# Nanobody replacements against a Legionella histidine kinase response regulator

The target is a Legionella two-component sensor histidine kinase and response regulator, possibly a single domain of it.

Target sequence: MIIILVEDNPVNQSIMKKILESNVNNVLVKVIGNGEEAVKFFNNKANLHFNLIILDGNLGSKSINGPQVAEAIVKAEIDAPIALWTDDKVMIETMEEVFGRTLPHLDKSPINKTNIINVVKTILDPTTEPTTNRRMTY

Starting nanobody, numbered sequentially along its chain: EVQLVESGGGLVQPGGSLRLSCTASGMDVELSVMGWYRQAPGNQRELAATIFPMGTTVYADSVKGRFTISRDKNTVYLQMNSLKPEDTAVYYCHLVDLENKERATRYWGQGTQVTVSS

Co-folded model of the target and the binder:
């Protein structure tokens, strides 16, 4: 299974990668460290084989951030599950608006290993039918 | 410092049209999200339409096909066609500033009344 981690902080990259690789069987975590690379990655049709995208909101000042990466994912018609990894409520709401639905949230301040493992395993379990996502109306 | 100035609200008959505009000042808006929320009496504020920095548009199901959001630099427009009494609300211009690495910041206009009355 392939998980794409979009996260700019090297410490957070290492912690999340270690949590996932130690607790999720047969997982490869590909880290993308900035928004510009993430947009380029998702626009490349050769990069469409993955099982989960973990998306941070804040990817740097005056640069492409989570909402713009979300726009690229939607424009590319990527059907992979999305989980949000940020505690910024405004950023969460903005990204959920782009996707048109509520999404699973992963705790970041502080990082909650149990929450991360439970949410990710639920998403990746092919026999589990998660709550059906619906277009949000505001 | 950041200001959102709305215009274009008013009273119209069912089936009529209005065009709202909102001009942002006091910041660079290139990477900002802009849009419109609305609040009818007794209801929570809800999304009407949003335009994102890379051109993605999102509409509430209740307005799809009737409302069109567009943007020219620091001004966002909402063309509202085929208006219904259910569209009666205060419409709030909305901006999300995405350039601050520390946190995203949300700004609101003062609101403009749209009344659709038979």
């Amino acid at each position: 299974m392939i998980i794409i981690l979009v996260e700019d902080n090297p410490v957070n990259q290492s912690i999340m990668k270690k949590i996932l690789e130690s607790n999720v069987n047969n997982v490869l975590v590909k880290v993308i460290g900035n928004g510009e690379e993430a947009v380029k990655f998702f626009n490349n049709k050769a990069n469409l084989h993955f099982n989960l995208i973990i998306l941070d909101g804040n990817l740097g000042s005056k640069s492409i951030n989570g909402p713009q990466v979300a726009e690229a994912i939607v424009k590319a018609e990527i059907d992979a599950p999305i989980a949000l990894w940020t505690d910024d409520k405004v950023m969460i709401e903005t990204m959920e608006e782009v996707f048109g639905r509520t999404l699973p949230h992963l705790d970041k301040s502080p990082i909650n290993k149990t929450n991360i493992i439970n949410v990710v395993k639920t998403i990746l379990d092919p026999t589990t039918e998660p709550t059906t996502n619906r277009r949000m109306t505001y | 410092e950041v200001q959102l100035v709305e215009s274009g609200g008013g009273l119209v008959q069912p089936g009529g049209s209005l065009r709202l505009s909102c001009t942002a000042s006091g910041m660079d808006v290139e990477l900002s999200v802009m849009g419109w929320y609305r609040q009818a009496p007794g209801n929570q504020r809800e999304l009407a339409a949003t335009i994102f920095p890379m051109g993605t548009t999102v509409y509430a199901d209740s307005v799809k096909g009737r409302f069109t959001i567009s943007r020219d630099k620091n001004t966002v427009y909402l063309q509202m066609n085929s208006l219904k009494p259910e569209d009666t609300a205060v419409y709030y211009c909305h901006l999300v500033d995405l350039e601050n690495k520390e946190r995203a910041t949300r700004y609101w206009g003062q609101g403009t009344q749209v009344t659709v009355s038979s």

All structures and binding effects described here are computed predictions, not laboratory measurements.

## 1. Met54Leu

Binder Met54, in CDR2, contacts target Val39, Gln68 and Glu71, with a backbone hydrogen bond to Glu71. Should Met54Leu be adopted, the target is predicted to be held about equally tightly, so the starting design remains the current lead. Leucine keeps the Gln68 and Glu71 contacts but loses Val39, which appears dispensable.

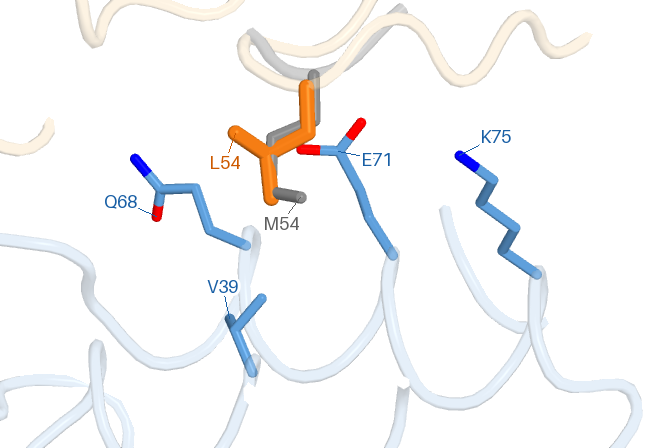
Met54Leu near target Val39, Gln68, Glu71 and Lys75, with the old side chain gray, the new one orange and target residues blue. The close-ups each come from a single predicted structure, whose polar contacts are dashed; the description keeps to bonds found in a majority of the models.

## 2. Glu99Thr

Binder Glu99, in CDR3, forms a backbone-to-backbone hydrogen bond with target Lys62. The Glu99Thr substitution enhances predicted affinity and is carried forward. Threonine rests against Lys62 without that bond, and binder Lys101 loses contact with target Gly60 and Ser61. These changes do not readily explain the gain.

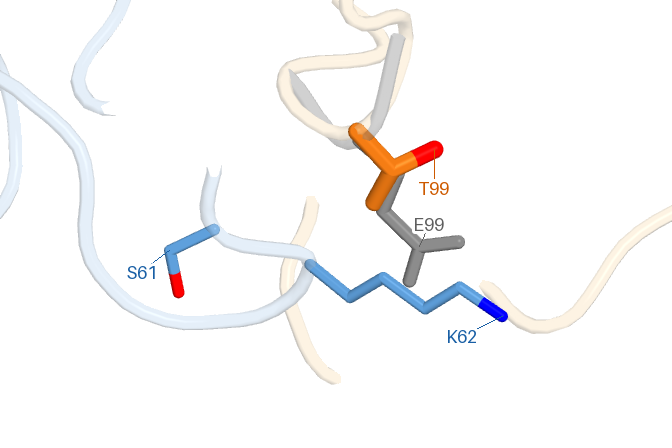
Glu99Thr near target Ser61 and Lys62.

## 3. Thr50Ile, Leu98Asp and Asn100Lys

Binder Thr50, in CDR2, hydrogen-bonds to target Glu97. In CDR3, Leu98 touches target Pro67 and Met91, and the backbones of Leu98 and Asn100 bond to target Asn65 and Asn58, respectively. The binder bearing all three replacements is expected to stick worse than the current lead and is dropped.

Ile50 cannot hydrogen-bond to Glu97, Asp98 trades Pro67 for a bond to target Gln68, and Lys100 keeps the backbone bond. Either loss could contribute, but neither is isolated.

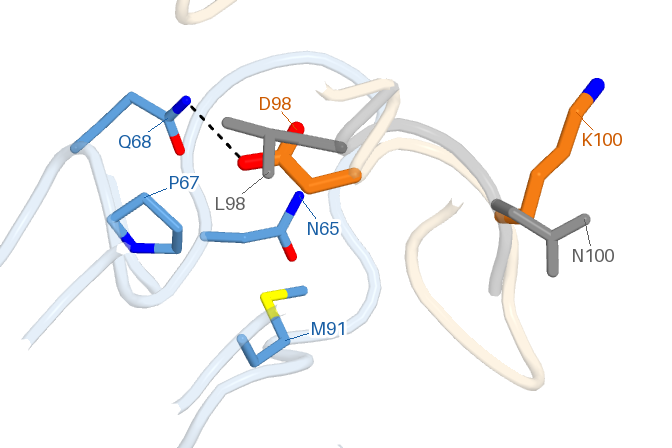
Leu98Asp and Asn100Lys near target Asn65, Pro67, Gln68 and Met91.

## 4. Met54Leu, Thr56Leu and Val58Arg

In binder CDR2, Met54 contacts target Gln68 and Glu71, Thr56 bonds to Glu71 through both side chain and backbone, and Val58 touches target Glu97. With these replacements applied, predicted binding is enhanced, and this mutant becomes the current lead.

Leu54 adds a backbone bond to target Lys75. Leu56 gives up the side-chain bond but reaches the nonpolar target residues Val74 and Val98, while Arg58 bonds to the backbone of target Glu97 and Val98. Because Met54Leu alone is neutral, the gain probably involves position 56, 58 or both.

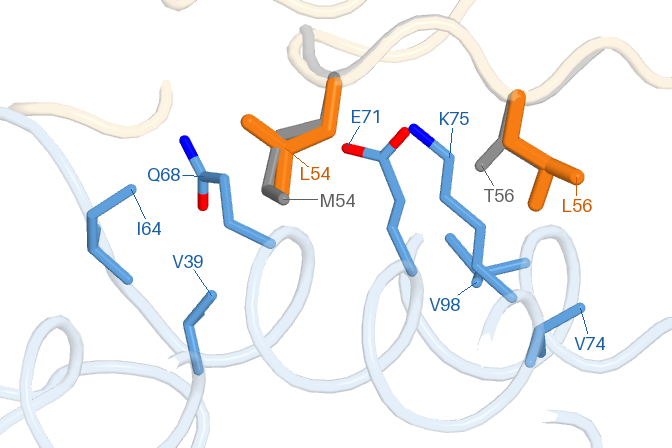
Met54Leu and Thr56Leu near target Gln68, Glu71, Val74, Lys75 and Val98.

## 5. Arg103Gln

Binder Arg103, in CDR3, only grazes target Asp88. The predicted affinity of the Arg103Gln variant comes out roughly even with the current lead, which stands. Glutamine makes fuller contact with Asp88, but the positive charge it removes apparently contributes little.

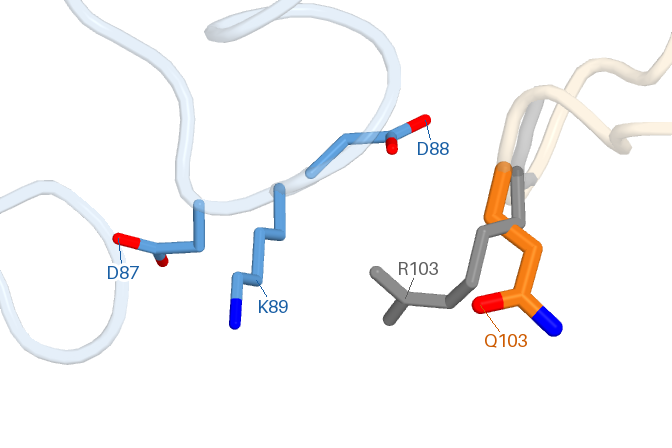
Arg103Gln near target Asp87, Asp88 and Lys89.

## 6. Thr50Arg

Binder Thr50 lies against target Glu97 and hydrogen-bonds to it. Should Thr50Arg be adopted, the target is predicted to be held far more weakly, so the replacement is rejected. Arginine forms a salt bridge with Glu97, but binder Leu56 loses target Val74. The long side chain may disturb the surrounding fit more than the charge pair can repay.

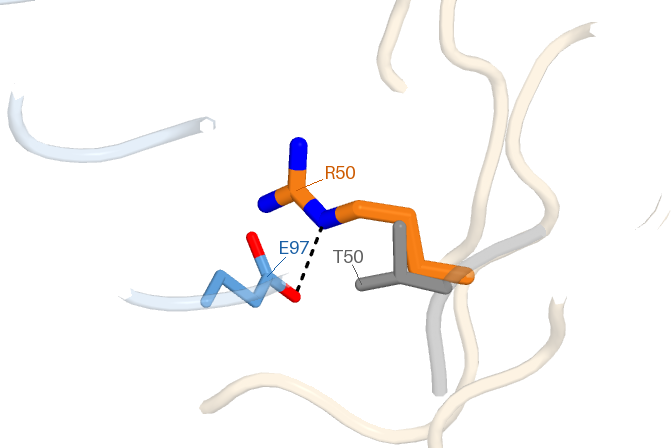
Thr50Arg beside target Glu97.

## 7. Arg103Lys

Binder Arg103 has only marginal contact with target Asp88. The Arg103Lys substitution is about neutral for predicted affinity and is not kept. Lysine is similarly peripheral, suggesting that this position is tolerant. Binder Leu54 also loses its bond to target Lys75 at no evident cost.

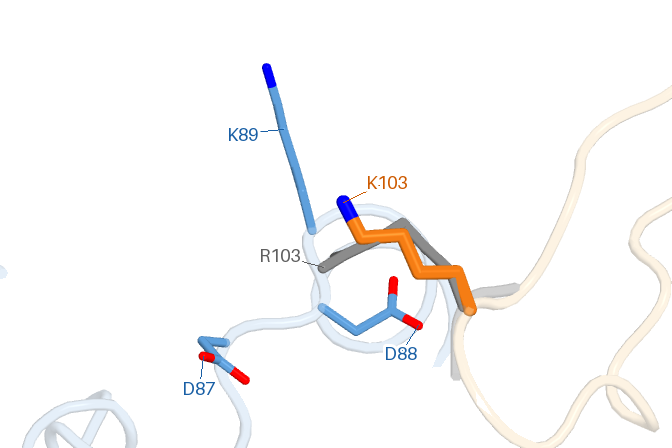
Arg103Lys near target Asp87, Asp88 and Lys89.

## 8. Phe52Tyr

Binder Phe52, in CDR2, sits against target Glu71, Glu97 and Val98. The binder bearing Phe52Tyr is predicted to stick far worse than the current lead and is discarded. Tyrosine keeps these contacts and hydrogen-bonds to Glu97, but binder Thr50 loses Glu97 entirely. The added hydroxyl seems to displace an existing interaction.

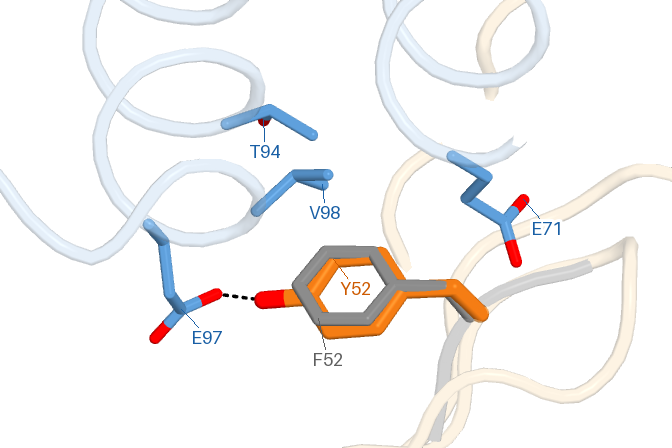
Phe52Tyr near target Glu71, Thr94, Glu97 and Val98.

## 9. Leu56Ile, Arg58Asn and Val96Ile

Binder Leu56 contacts target Glu71, Val74 and Val98, and Arg58 bonds to the backbone of target Glu97 and Val98. Binder Val96, in CDR3, brushes target Val90 and Thr94. With these replacements applied, modelled binding is greatly reduced, and none is retained.

Ile56 exchanges Val98 for target Lys75, Asn58 bonds to Glu97 without arginine's backbone contacts, and Ile96 remains marginal. Losing the hold around target Val98 is a plausible cause, though no single replacement can be blamed.

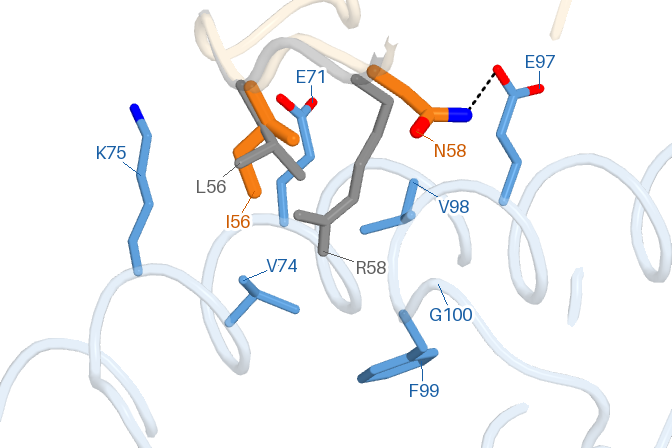
Leu56Ile and Arg58Asn near target Glu71, Val74, Lys75, Glu97 and Val98.

## 10. Thr50Gln

Binder Thr50 combines close contact with a hydrogen bond at target Glu97. The predicted affinity of the Thr50Gln variant comes out behind the current lead, so threonine stays. Glutamine preserves the bond but not the close packing. Together with the arginine result, this suggests that a polar group here must come on a compact side chain.

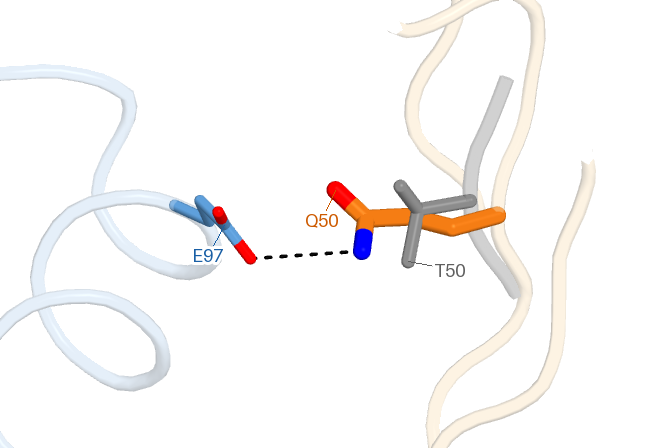
Thr50Gln beside target Glu97.

## 11. Arg58Glu

Binder Arg58 hydrogen-bonds to the backbone of target Glu97 and Val98. Should Arg58Glu be adopted, the target is expected to be held much more weakly, so arginine is kept. Glutamate makes little contact with Glu97, and binder Thr50 also loses that residue. A carboxylate cannot donate hydrogen bonds to backbone carbonyls and probably repels the acidic Glu97.

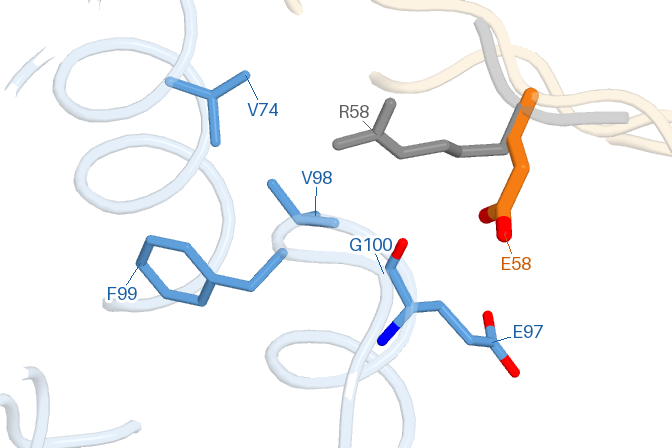
Arg58Glu near target Val74, Glu97, Val98, Phe99 and Gly100.

## 12. Leu31Asn

Binder Leu31, in CDR1, touches target Ser63. The Leu31Asn substitution enhances predicted affinity, and the mutant becomes the current lead. Asparagine keeps Ser63 and adds a hydrogen bond to the backbone of target Lys62, which binder Thr99 now also touches. A small polar side chain likely suits this polar target loop better than leucine.

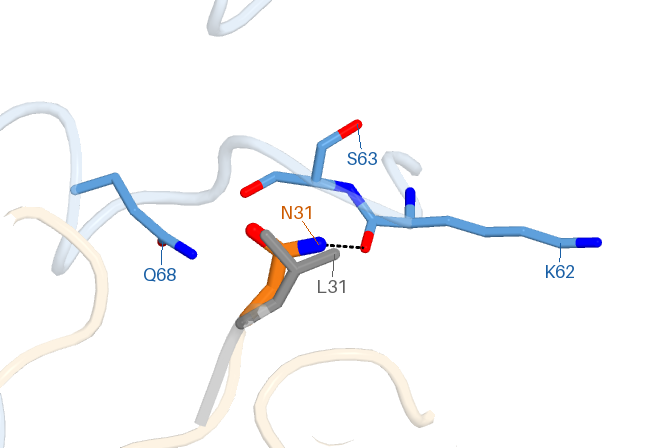
Leu31Asn near target Lys62, Ser63 and Gln68.

## 13. Asn31Ser

Binder Asn31 contacts target Ser63 and bonds to the backbone of target Lys62. The binder bearing Asn31Ser is predicted to stick about as well as the current lead, which is unchanged. Serine reproduces both interactions and adds a backbone bond to target Gln68, while binder Leu98 loses its bond to target Asn65. Either small hydrogen-bonding residue appears adequate.

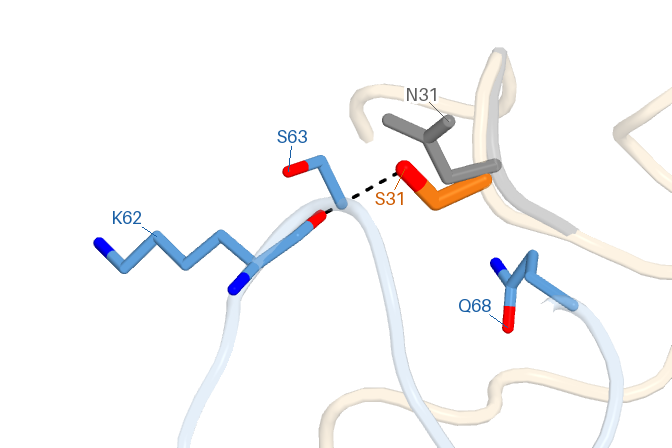
Asn31Ser near target Lys62, Ser63 and Gln68.

## 14. Gly55Tyr, Leu98Gln and Asn100Gly

The backbones of binder Gly55 (CDR2), Leu98 and Asn100 bond to target Glu71, Asn65 and Asn58, respectively, and Leu98 also touches target Pro67 and Met91. With these replacements applied, predicted binding is reduced, and the mutant is set aside.

Tyr55 keeps its backbone bond, while Gly100 scarcely reaches Asn58. Gln98 bonds to target Gln68 but loses Asn65 and Met91. As with aspartate, a polar residue at binder position 98 sheds nonpolar contact, although the accompanying replacements again obscure its role.

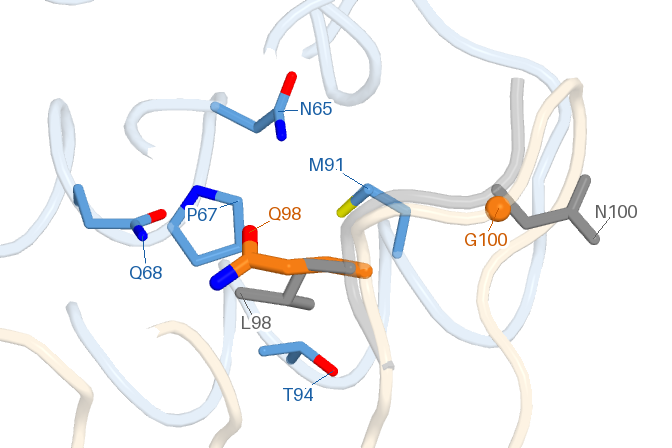
Leu98Gln and Asn100Gly near target Asn65, Pro67, Gln68, Met91 and Thr94.

## 15. Leu54Pro, Arg103Met and Ala104Arg

Binder Leu54 touches target Gln68 and makes backbone bonds to target Glu71 and Lys75. In CDR3, Arg103 grazes target Asp88, while Ala104 bonds to Asp88 through its backbone and lies against target Val90 and Met91. The predicted affinity of this variant comes out far behind the current lead, and it is rejected.

The mutant cannot be placed reliably on the target, so its contacts are unknown. Proline lacks a backbone amide hydrogen and arginine may crowd alanine's site, but both explanations are conjecture.

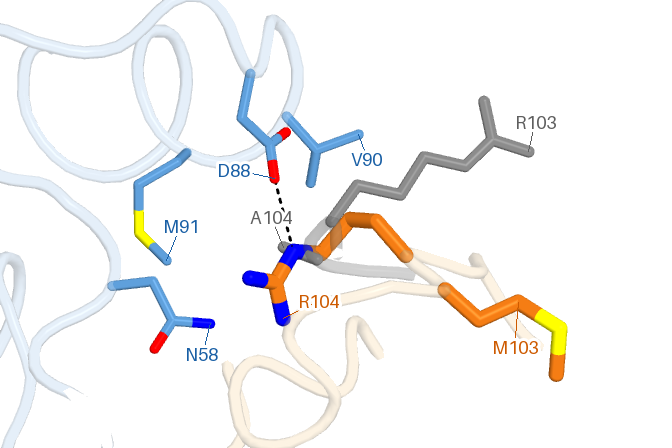
Ala104Arg and Arg103Met near target Asn58, Asp88, Val90 and Met91.

## 16. Pro53Lys

Binder Pro53, in CDR2, rests against target Gln68. Should Pro53Lys be adopted, the target is predicted to be held more weakly, so proline stays. Lysine adds hydrogen bonds to target Ser63 and, through its backbone, Glu71. However, binder Leu98 loses its bond to target Asn65, and Thr99 loses target Lys62. These losses, or greater loop flexibility, may outweigh the new bonds.

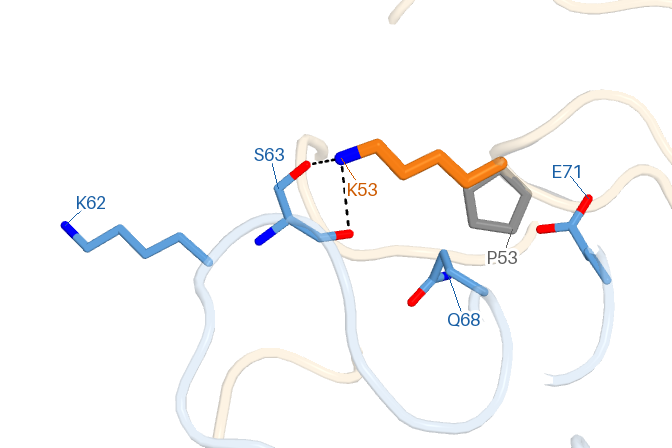
Pro53Lys near target Lys62, Ser63, Gln68 and Glu71.

## Final design and target preferences

The best design is mutant 12, which carries Leu31Asn, Met54Leu, Thr56Leu, Val58Arg and Glu99Thr. It is predicted to bind far better than the starting nanobody, with a confidently modelled interface.

Final sequence: EVQLVESGGGLVQPGGSLRLSCTASGMDVENSVMGWYRQAPGNQRELAATIFPLGLTRYADSVKGRFTISRDKNTVYLQMNSLKPEDTAVYYCHLVDLTNKERATRYWGQGTQVTVSS

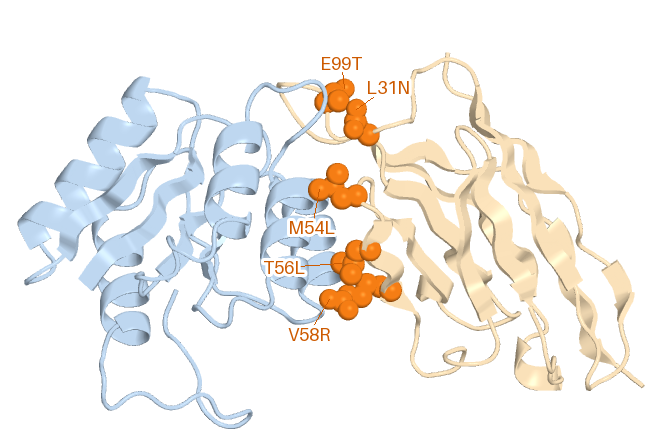
The final complex, with the target pale blue, the binder pale orange and side chains that differ from the start as orange spheres.

The predictions favor a CDR2 fitted closely to the target helices bearing Glu71, Val74, Glu97 and Val98. On the binder, this means compact, hydrogen-bonding Thr50, nonpolar Phe52, rigid Pro53 and a long, positively charged Arg58. Leucine at 56 is favored less certainly, having changed only in combinations, while leucine or methionine serves at 54.

At the target's Lys62–Ser63 loop, the predictions favor asparagine or serine at binder position 31 and threonine over glutamate at 99. Binder Leu98 and Ala104 cover target Pro67, Val90 and Met91 and are tentatively best kept nonpolar, while Arg106 pairs with target Glu93. Binder position 103 accepts arginine, lysine or glutamine.

The replacements to avoid are long side chains at binder position 50, tyrosine at 52, lysine at 53 and glutamate at 58. In these models, a new hydrogen bond or salt bridge is a poor trade when it disrupts the existing fit, particularly around target Glu97.